# Variants of a minibinder against a Micromonospora DUF4240 domain-containing protein

The target is a DUF4240 domain-containing protein from Micromonospora.

Target sequence: MDGPLTKDPESGWFSVRCVFRFAGEPLPTYEERITLWRAGGFEQAMALAEDEARKYAEMFDGCEYIGLAQGYRLYDEPGHGAEAFSLMRDSSLDPDSYLTSFFDTGDERQGRIDAQ

Starting binder sequence: MYSIKVEVDIEVNEKGNLDVKVEVYLKDEDGNEIPVAFMTVENLDPEAIYTVFPLIEEMVEFAKKKIRKLEQ

Predicted complex (target, then binder):
Amino acid sequence: MDGPLTKDPESGWFSVRCVFRFAGEPLPTYEERITLWRAGGFEQAMALAEDEARKYAEMFDGCEYIGLAQGYRLYDEPGHGAEAFSLMRDSSLDPDSYLTSFFDTGDERQGRIDAQ
Amino acid sequence: MYSIKVEVDIEVNEKGNLDVKVEVYLKDEDGNEIPVAFMTVENLDPEAIYTVFPLIEEMVEFAKKKIRKLEQ
Repeated sequence: MDGPLTKDPESGWFSVRCVFRFAGEPLPTYEERITLWRAGGFEQAMALAEDEARKYAEMFDGCEYIGLAQGYRLYDEPGHGAEAFSLMRDSSLDPDSYLTSFFDTGDERQGRIDAQ
Repeated sequence: MYSIKVEVDIEVNEKGNLDVKVEVYLKDEDGNEIPVAFMTVENLDPEAIYTVFPLIEEMVEFAKKKIRKLEQ
């Protein structure tokens, strides 16, 4: 049975996460942007994504593409219901502790939690 | 049956910093290598090389998920 990883002629869809830093006060801000590319392979997908990342950073004073890009080959074409990104992490934490450890990282969220 | 292949290339650039490339493949029983994840890090401080390892782990976990789907 052929799966989504069988040989199509290298053409496919790729998601690429690029990371940016905006200088600012009181603290710098980091942005992780995920972009989607149709390409003939990873070398082309990464090149397209990094070119877009550099152009994106040029649009803003104090923005730097920090040179980290992670690409993943997608199973399906992007669209309604399509998986664009997936991260699996093994952890012994219960759900509330897991969310606190990996998702509640902003000062504003911590401040809002405290104000309750 | 699939296995996972990870290739890590690290080069020292002209500034004395590191340029890192990581490729992750699934390898099937016939020996075909199917690329599934790719990462680059430009101009990394050598003292920060340890930050690359959790990122490689993420890529491997993605590959493991693909294997589970393919073997169901």

All structures and binding outcomes described here come from computation, and none has been measured.

## Ala37 to Met

Changing Ala37 to Met, in the binder's third strand, is predicted to be deleterious, so the starting design remains the current lead. Alanine rests against target Tyr72. Methionine keeps that contact and reaches target Gln70, but in the binder's helix Met59 loses target Tyr72 and Glu61 loses target Met88. The longer side chain may crowd the helix away.

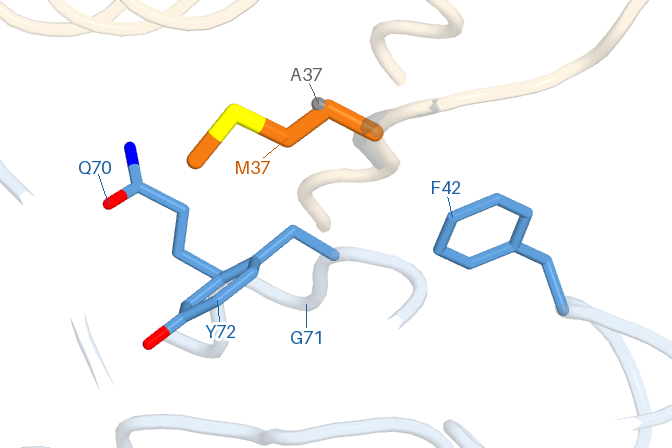
Ala37 to Met, with the old side chain in gray, the new one in orange, and target Phe42, Gln70, Gly71 and Tyr72 in blue. In every panel, a dashed line is a polar contact in that particular model; the text follows the consensus of the predictions, so the two can differ.

## Ala37 to Tyr

The candidate with Ala37 to Tyr is predicted to bind more weakly and is set aside. Tyrosine touches target Gly71 and Tyr72 and hydrogen-bonds to the latter. However, binder Met59 again loses Tyr72, and binder Glu58 and Lys65 lose their salt bridges to target Arg17 and Glu83. Bulk here seems to cost more than it adds.

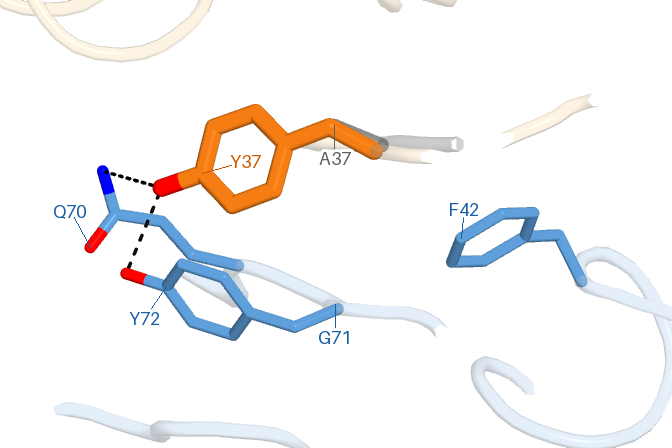
Ala37 to Tyr, beside target Phe42, Gln70, Gly71 and Tyr72.

## Ala37 to Leu and Glu42 to His

Together, Ala37 to Leu and Glu42 to His are predicted to be strongly deleterious, and neither is kept. In the current lead, Glu42, further along the third strand, forms a salt bridge with target Arg54 and a backbone hydrogen bond with target Gly67. The candidate cannot be placed reliably on the target, so contacts cannot explain the loss or assign it to either change.

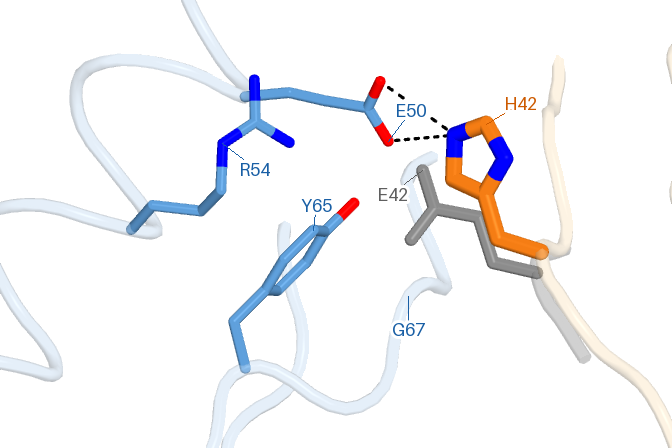
Glu42 to His, with target Glu50, Arg54, Tyr65 and Gly67.

## Ile34 to Phe

Ile34 to Phe, early in the third strand, is predicted to be neutral, and the current lead stands. Isoleucine only grazes target Leu5, whereas the ring lies against both Leu5 and Lys7 in that loop. Binder Tyr2 and Asn32 also gain contacts there, while binder Glu61 loses target Met88. More contact with this loop is apparently not enough.

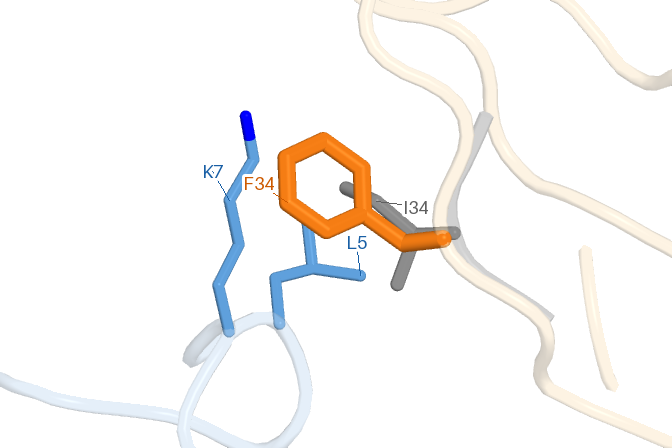
Ile34 to Phe, near target Leu5 and Lys7.

## Phe62 to Arg

In the binder's helix, Phe62 to Arg leaves predicted binding about the same and is not adopted. Arginine preserves the packing against target Tyr72 and adds a salt bridge to target Glu83 and a hydrogen bond to the backbone of target Ser86. The cost of partly burying a charge may cancel these gains.

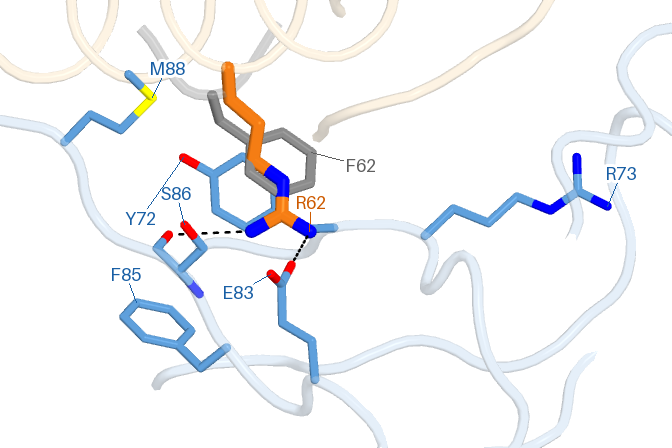
Phe62 to Arg, among target residues including Tyr72, Glu83 and Ser86.

## Met39 to Phe

With Met39 to Phe, the binder is predicted to bind far more weakly, and the change is dropped. Both side chains meet target Leu68 and Gln70. Along the same binder strand, Val41 gains contact with Leu68, but Thr40 loses its hydrogen bond to target Glu50 and Glu42 its packing against target Gly67. A rigid ring may fit less well than flexible methionine, though these shifts hardly explain so large an effect.

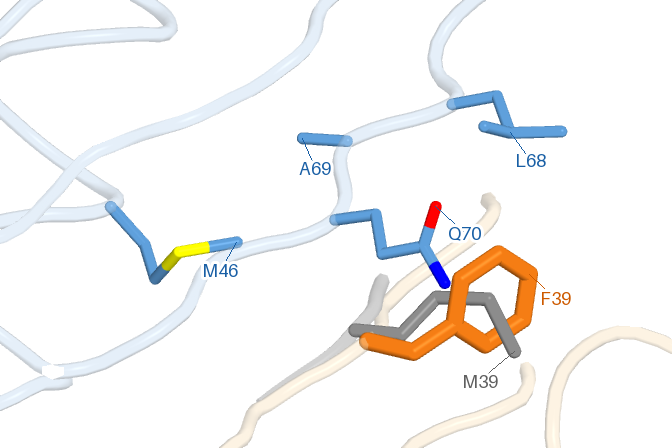
Met39 to Phe, with target Met46, Leu68, Ala69 and Gln70.

## Glu58 to Tyr

The helix change Glu58 to Tyr is predicted to be deleterious and is not kept. Glutamate pairs with target Arg17 and lies against target Leu87. Tyrosine merely brushes target Leu87 and Met88, and binder Glu61 also loses Met88. The likely cost is a salt bridge given up without good packing in return.

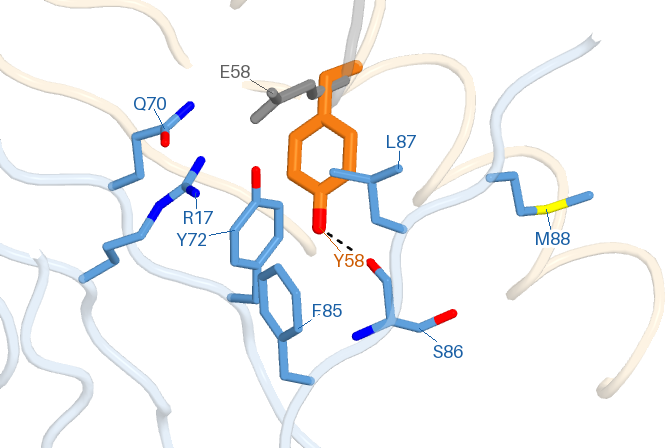
Glu58 to Tyr, among target residues including Arg17, Leu87 and Met88.

## Glu42 to Lys

Reversing a charge with Glu42 to Lys is predicted to be neutral, so glutamate stays. Glutamate is attracted to target Arg54 but sits near the like charge of target Glu50; lysine pairs with Glu50 but sits near Arg54. Both keep the backbone hydrogen bond to target Gly67. Either charge appears to bring one attraction and one repulsion.

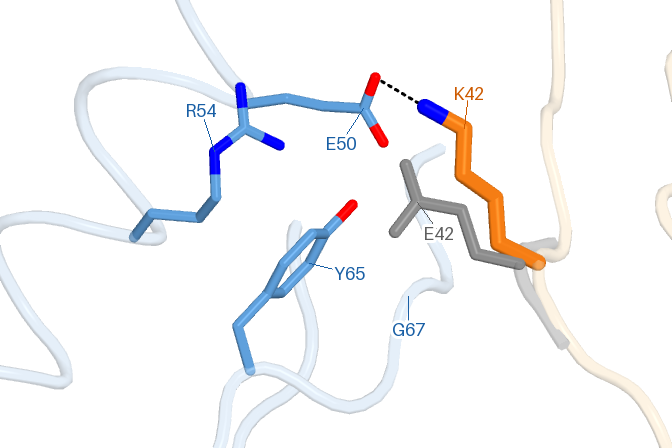
Glu42 to Lys, with target Glu50, Arg54, Tyr65 and Gly67.

## Phe38 to Tyr and Leu70 to Phe

A candidate combining Phe38 to Tyr and Leu70 to Phe is predicted to bind about as tightly as the current lead, which is retained. Either ring at strand position 38 covers target Phe42 and Met46, with the backbone bonded to target Gly71. Near the helix end, Phe70 adds target Pro4 and Tyr75 to leucine's contact with target Leu5, without evident benefit to the pair.

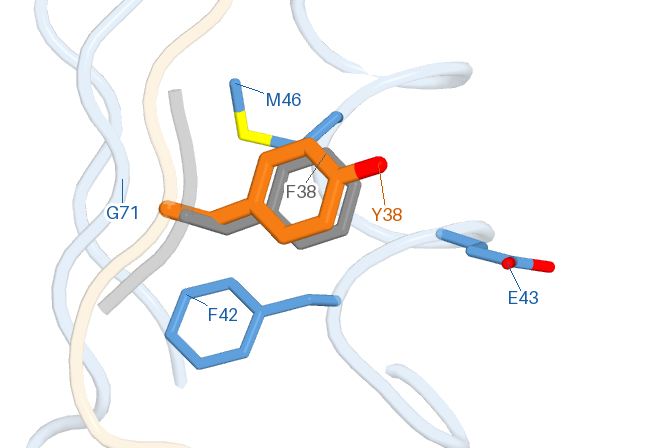
Phe38 to Tyr, beside target Phe42, Glu43, Met46 and Gly71.

## Lys66 to Glu

Lys66 to Glu, in the helix, is predicted to be neutral and is not carried forward. Lysine touches target Tyr75 and hydrogen-bonds to the backbone of target Arg73. Glutamate loses both contacts and lies near the negative charge of target Glu83. Binder Lys69 gains a salt bridge to Glu83, which may compensate.

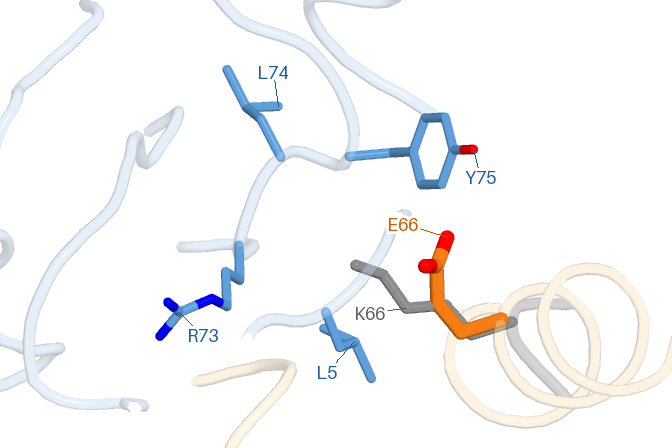
Lys66 to Glu, with target Leu5, Arg73, Leu74 and Tyr75.

## Ile34 to Glu and Thr40 to Leu

The candidate carrying Ile34 to Glu and Thr40 to Leu is predicted to bind more tightly and becomes the current lead. Where isoleucine only skimmed target Leu5, Glu34 rests against target Tyr75 and hydrogen-bonds to it. Leu40 trades threonine's hydrogen bond to target Glu50 for nonpolar contact with target Met46, keeping the backbone bond to target Ala69. Either change, or both, could account for the gain.

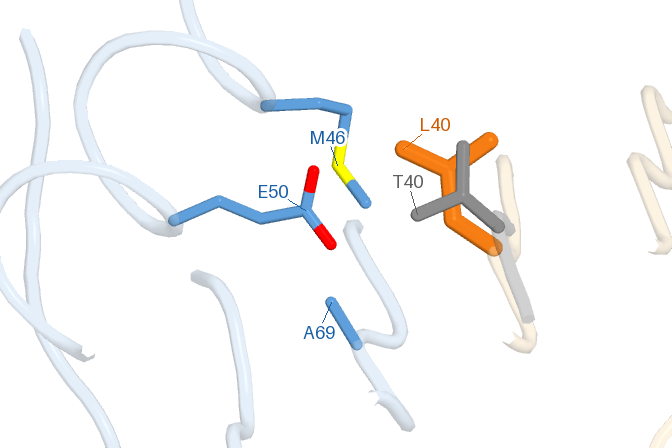
Thr40 to Leu, near target Met46, Glu50 and Ala69.

## Glu61 to Ala

Glu61 to Ala is predicted to be beneficial and joins the current lead. The glutamate touches target Met88 but lies close to the like charge of target Asp90. Alanine sits against target Leu87 and forms a backbone hydrogen bond with Met88. Binder Phe62 also reaches Leu87, and binder Glu58 gains a hydrogen bond to target Tyr72. Removing charge and bulk probably lets the helix settle closer to this target loop.

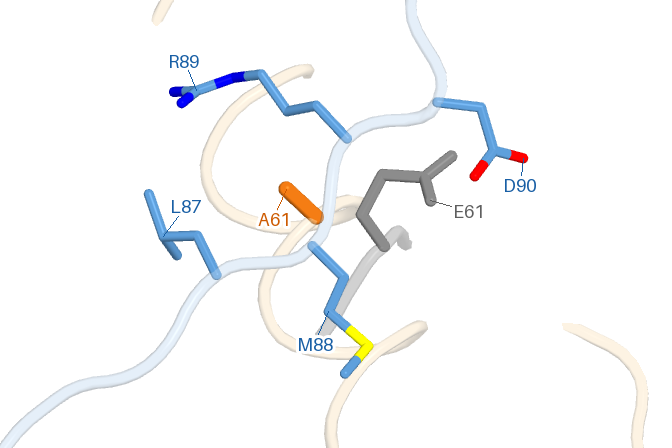
Glu61 to Ala, alongside target Leu87, Met88, Arg89 and Asp90.

## Leu40 to Ile

Predicted binding is essentially unchanged by Leu40 to Ile, so leucine stays. Both residues contact target Met46 and keep the backbone bond to target Ala69, and isoleucine also touches target Glu50. The site seems to accept either branched nonpolar shape.

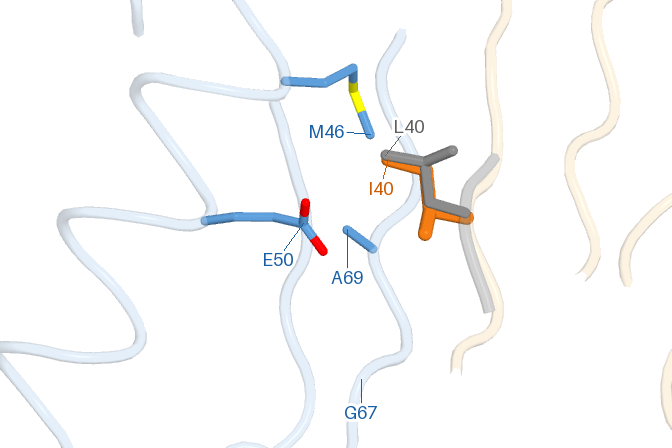
Leu40 to Ile, with target Met46, Glu50, Gly67 and Ala69.

## Lys65 to Leu

After the change Lys65 to Leu, the binder is predicted to bind more weakly, and lysine is retained. From the helix, lysine forms a salt bridge with target Glu83, hydrogen-bonds to target Ser86, and lies along Ser86 and Met88. Leucine keeps only Met88, and binder Glu58 loses its hydrogen bond to target Tyr72. This suggests that the charged tip matters.

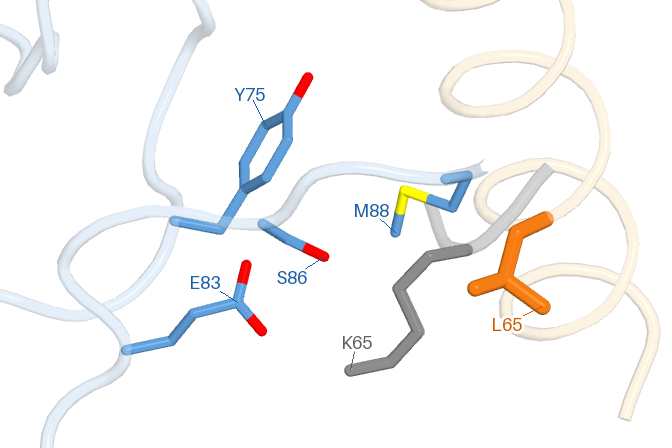
Lys65 to Leu, near target Tyr75, Glu83, Ser86 and Met88.

## Val36 to Glu and Glu57 to Leu

Pairing Val36 to Glu with Glu57 to Leu is predicted to be deleterious, and both are dropped. In the strand, Glu36 keeps valine's backbone bond to target Arg73, adding a salt bridge to it and a hydrogen bond to target Tyr75. In the helix, Leu57 gives up a salt bridge to target Arg89 and finds no lasting contact. Binder Glu58 picks up Arg89 but loses its bond to target Tyr72, and binder Ala61 loses target Leu87. The helix losses may outweigh the strand gains, but neither change is tested alone.

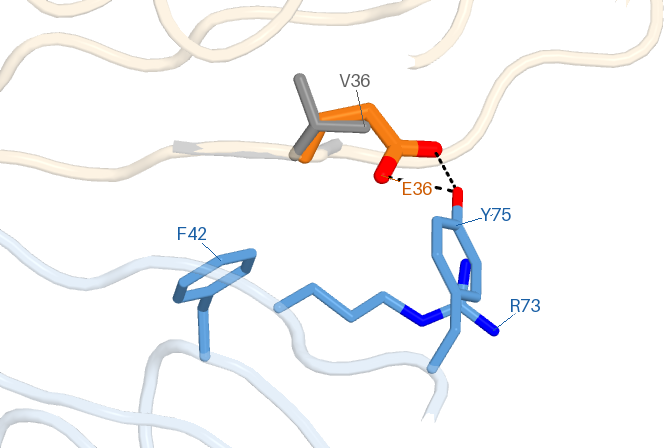
Val36 to Glu, with target Phe42, Arg73 and Tyr75.

## Lys66 to Arg

Lys66 to Arg yields a candidate predicted to bind more tightly, which becomes the current lead. Both side chains lie against target Tyr75, while binder Tyr2, Asp28 and Glu34 newly contact target Leu5. Arginine's flat guanidinium group may suit the tyrosine ring. Since glutamate here was predicted to be neutral in an earlier lead, shape or the added Leu5 contacts seem likelier causes than charge alone.

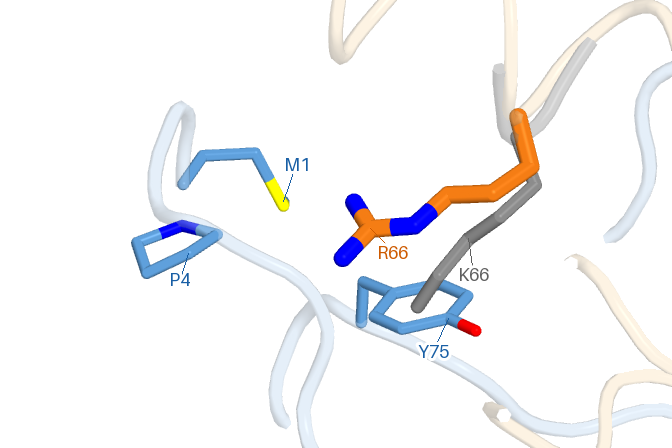
Lys66 to Arg, beside target Met1, Pro4 and Tyr75.

## The final design and the target's preferences

The best design of the series carries Ile34 to Glu, Thr40 to Leu, Glu61 to Ala and Lys66 to Arg. It is predicted to bind far more tightly than the start, with a confidently modelled interface.

Final binder sequence: MYSIKVEVDIEVNEKGNLDVKVEVYLKDEDGNEEPVAFMLVENLDPEAIYTVFPLIEEMVAFAKKRIRKLEQ

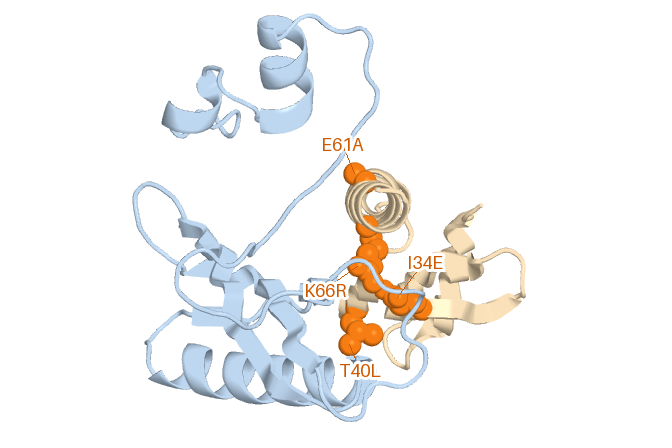
The whole final complex, with the target in pale blue, the binder in pale orange, and side chains that differ from the start as orange spheres.

The predictions favor a binder strand whose backbone at positions 36, 38, 40 and 42 pairs with target Arg73, Gly71, Ala69 and Gly67. Along it, they favor small alanine at 37, an aromatic ring at 38 over target Phe42 and Met46, and flexible methionine at 39. Leucine or isoleucine at 40 is favored in combination with glutamate at 34, which bonds to target Tyr75. Position 42 tolerates either charge.

On the binder's helix, the predictions favor glutamate at 58 for target Arg17, alanine at 61 against target Leu87, lysine at 65 for target Glu83 and Ser86, and arginine at 66 against target Tyr75. Phenylalanine or arginine at 62 can cover target Tyr72.

They argue against bulk at binder position 37, phenylalanine at 39, glutamate at 61 near target Asp90, and uncharged replacements for the salt bridges at 58 and 65. Extra contacts at one position tend to bring no predicted gain when they displace contacts elsewhere.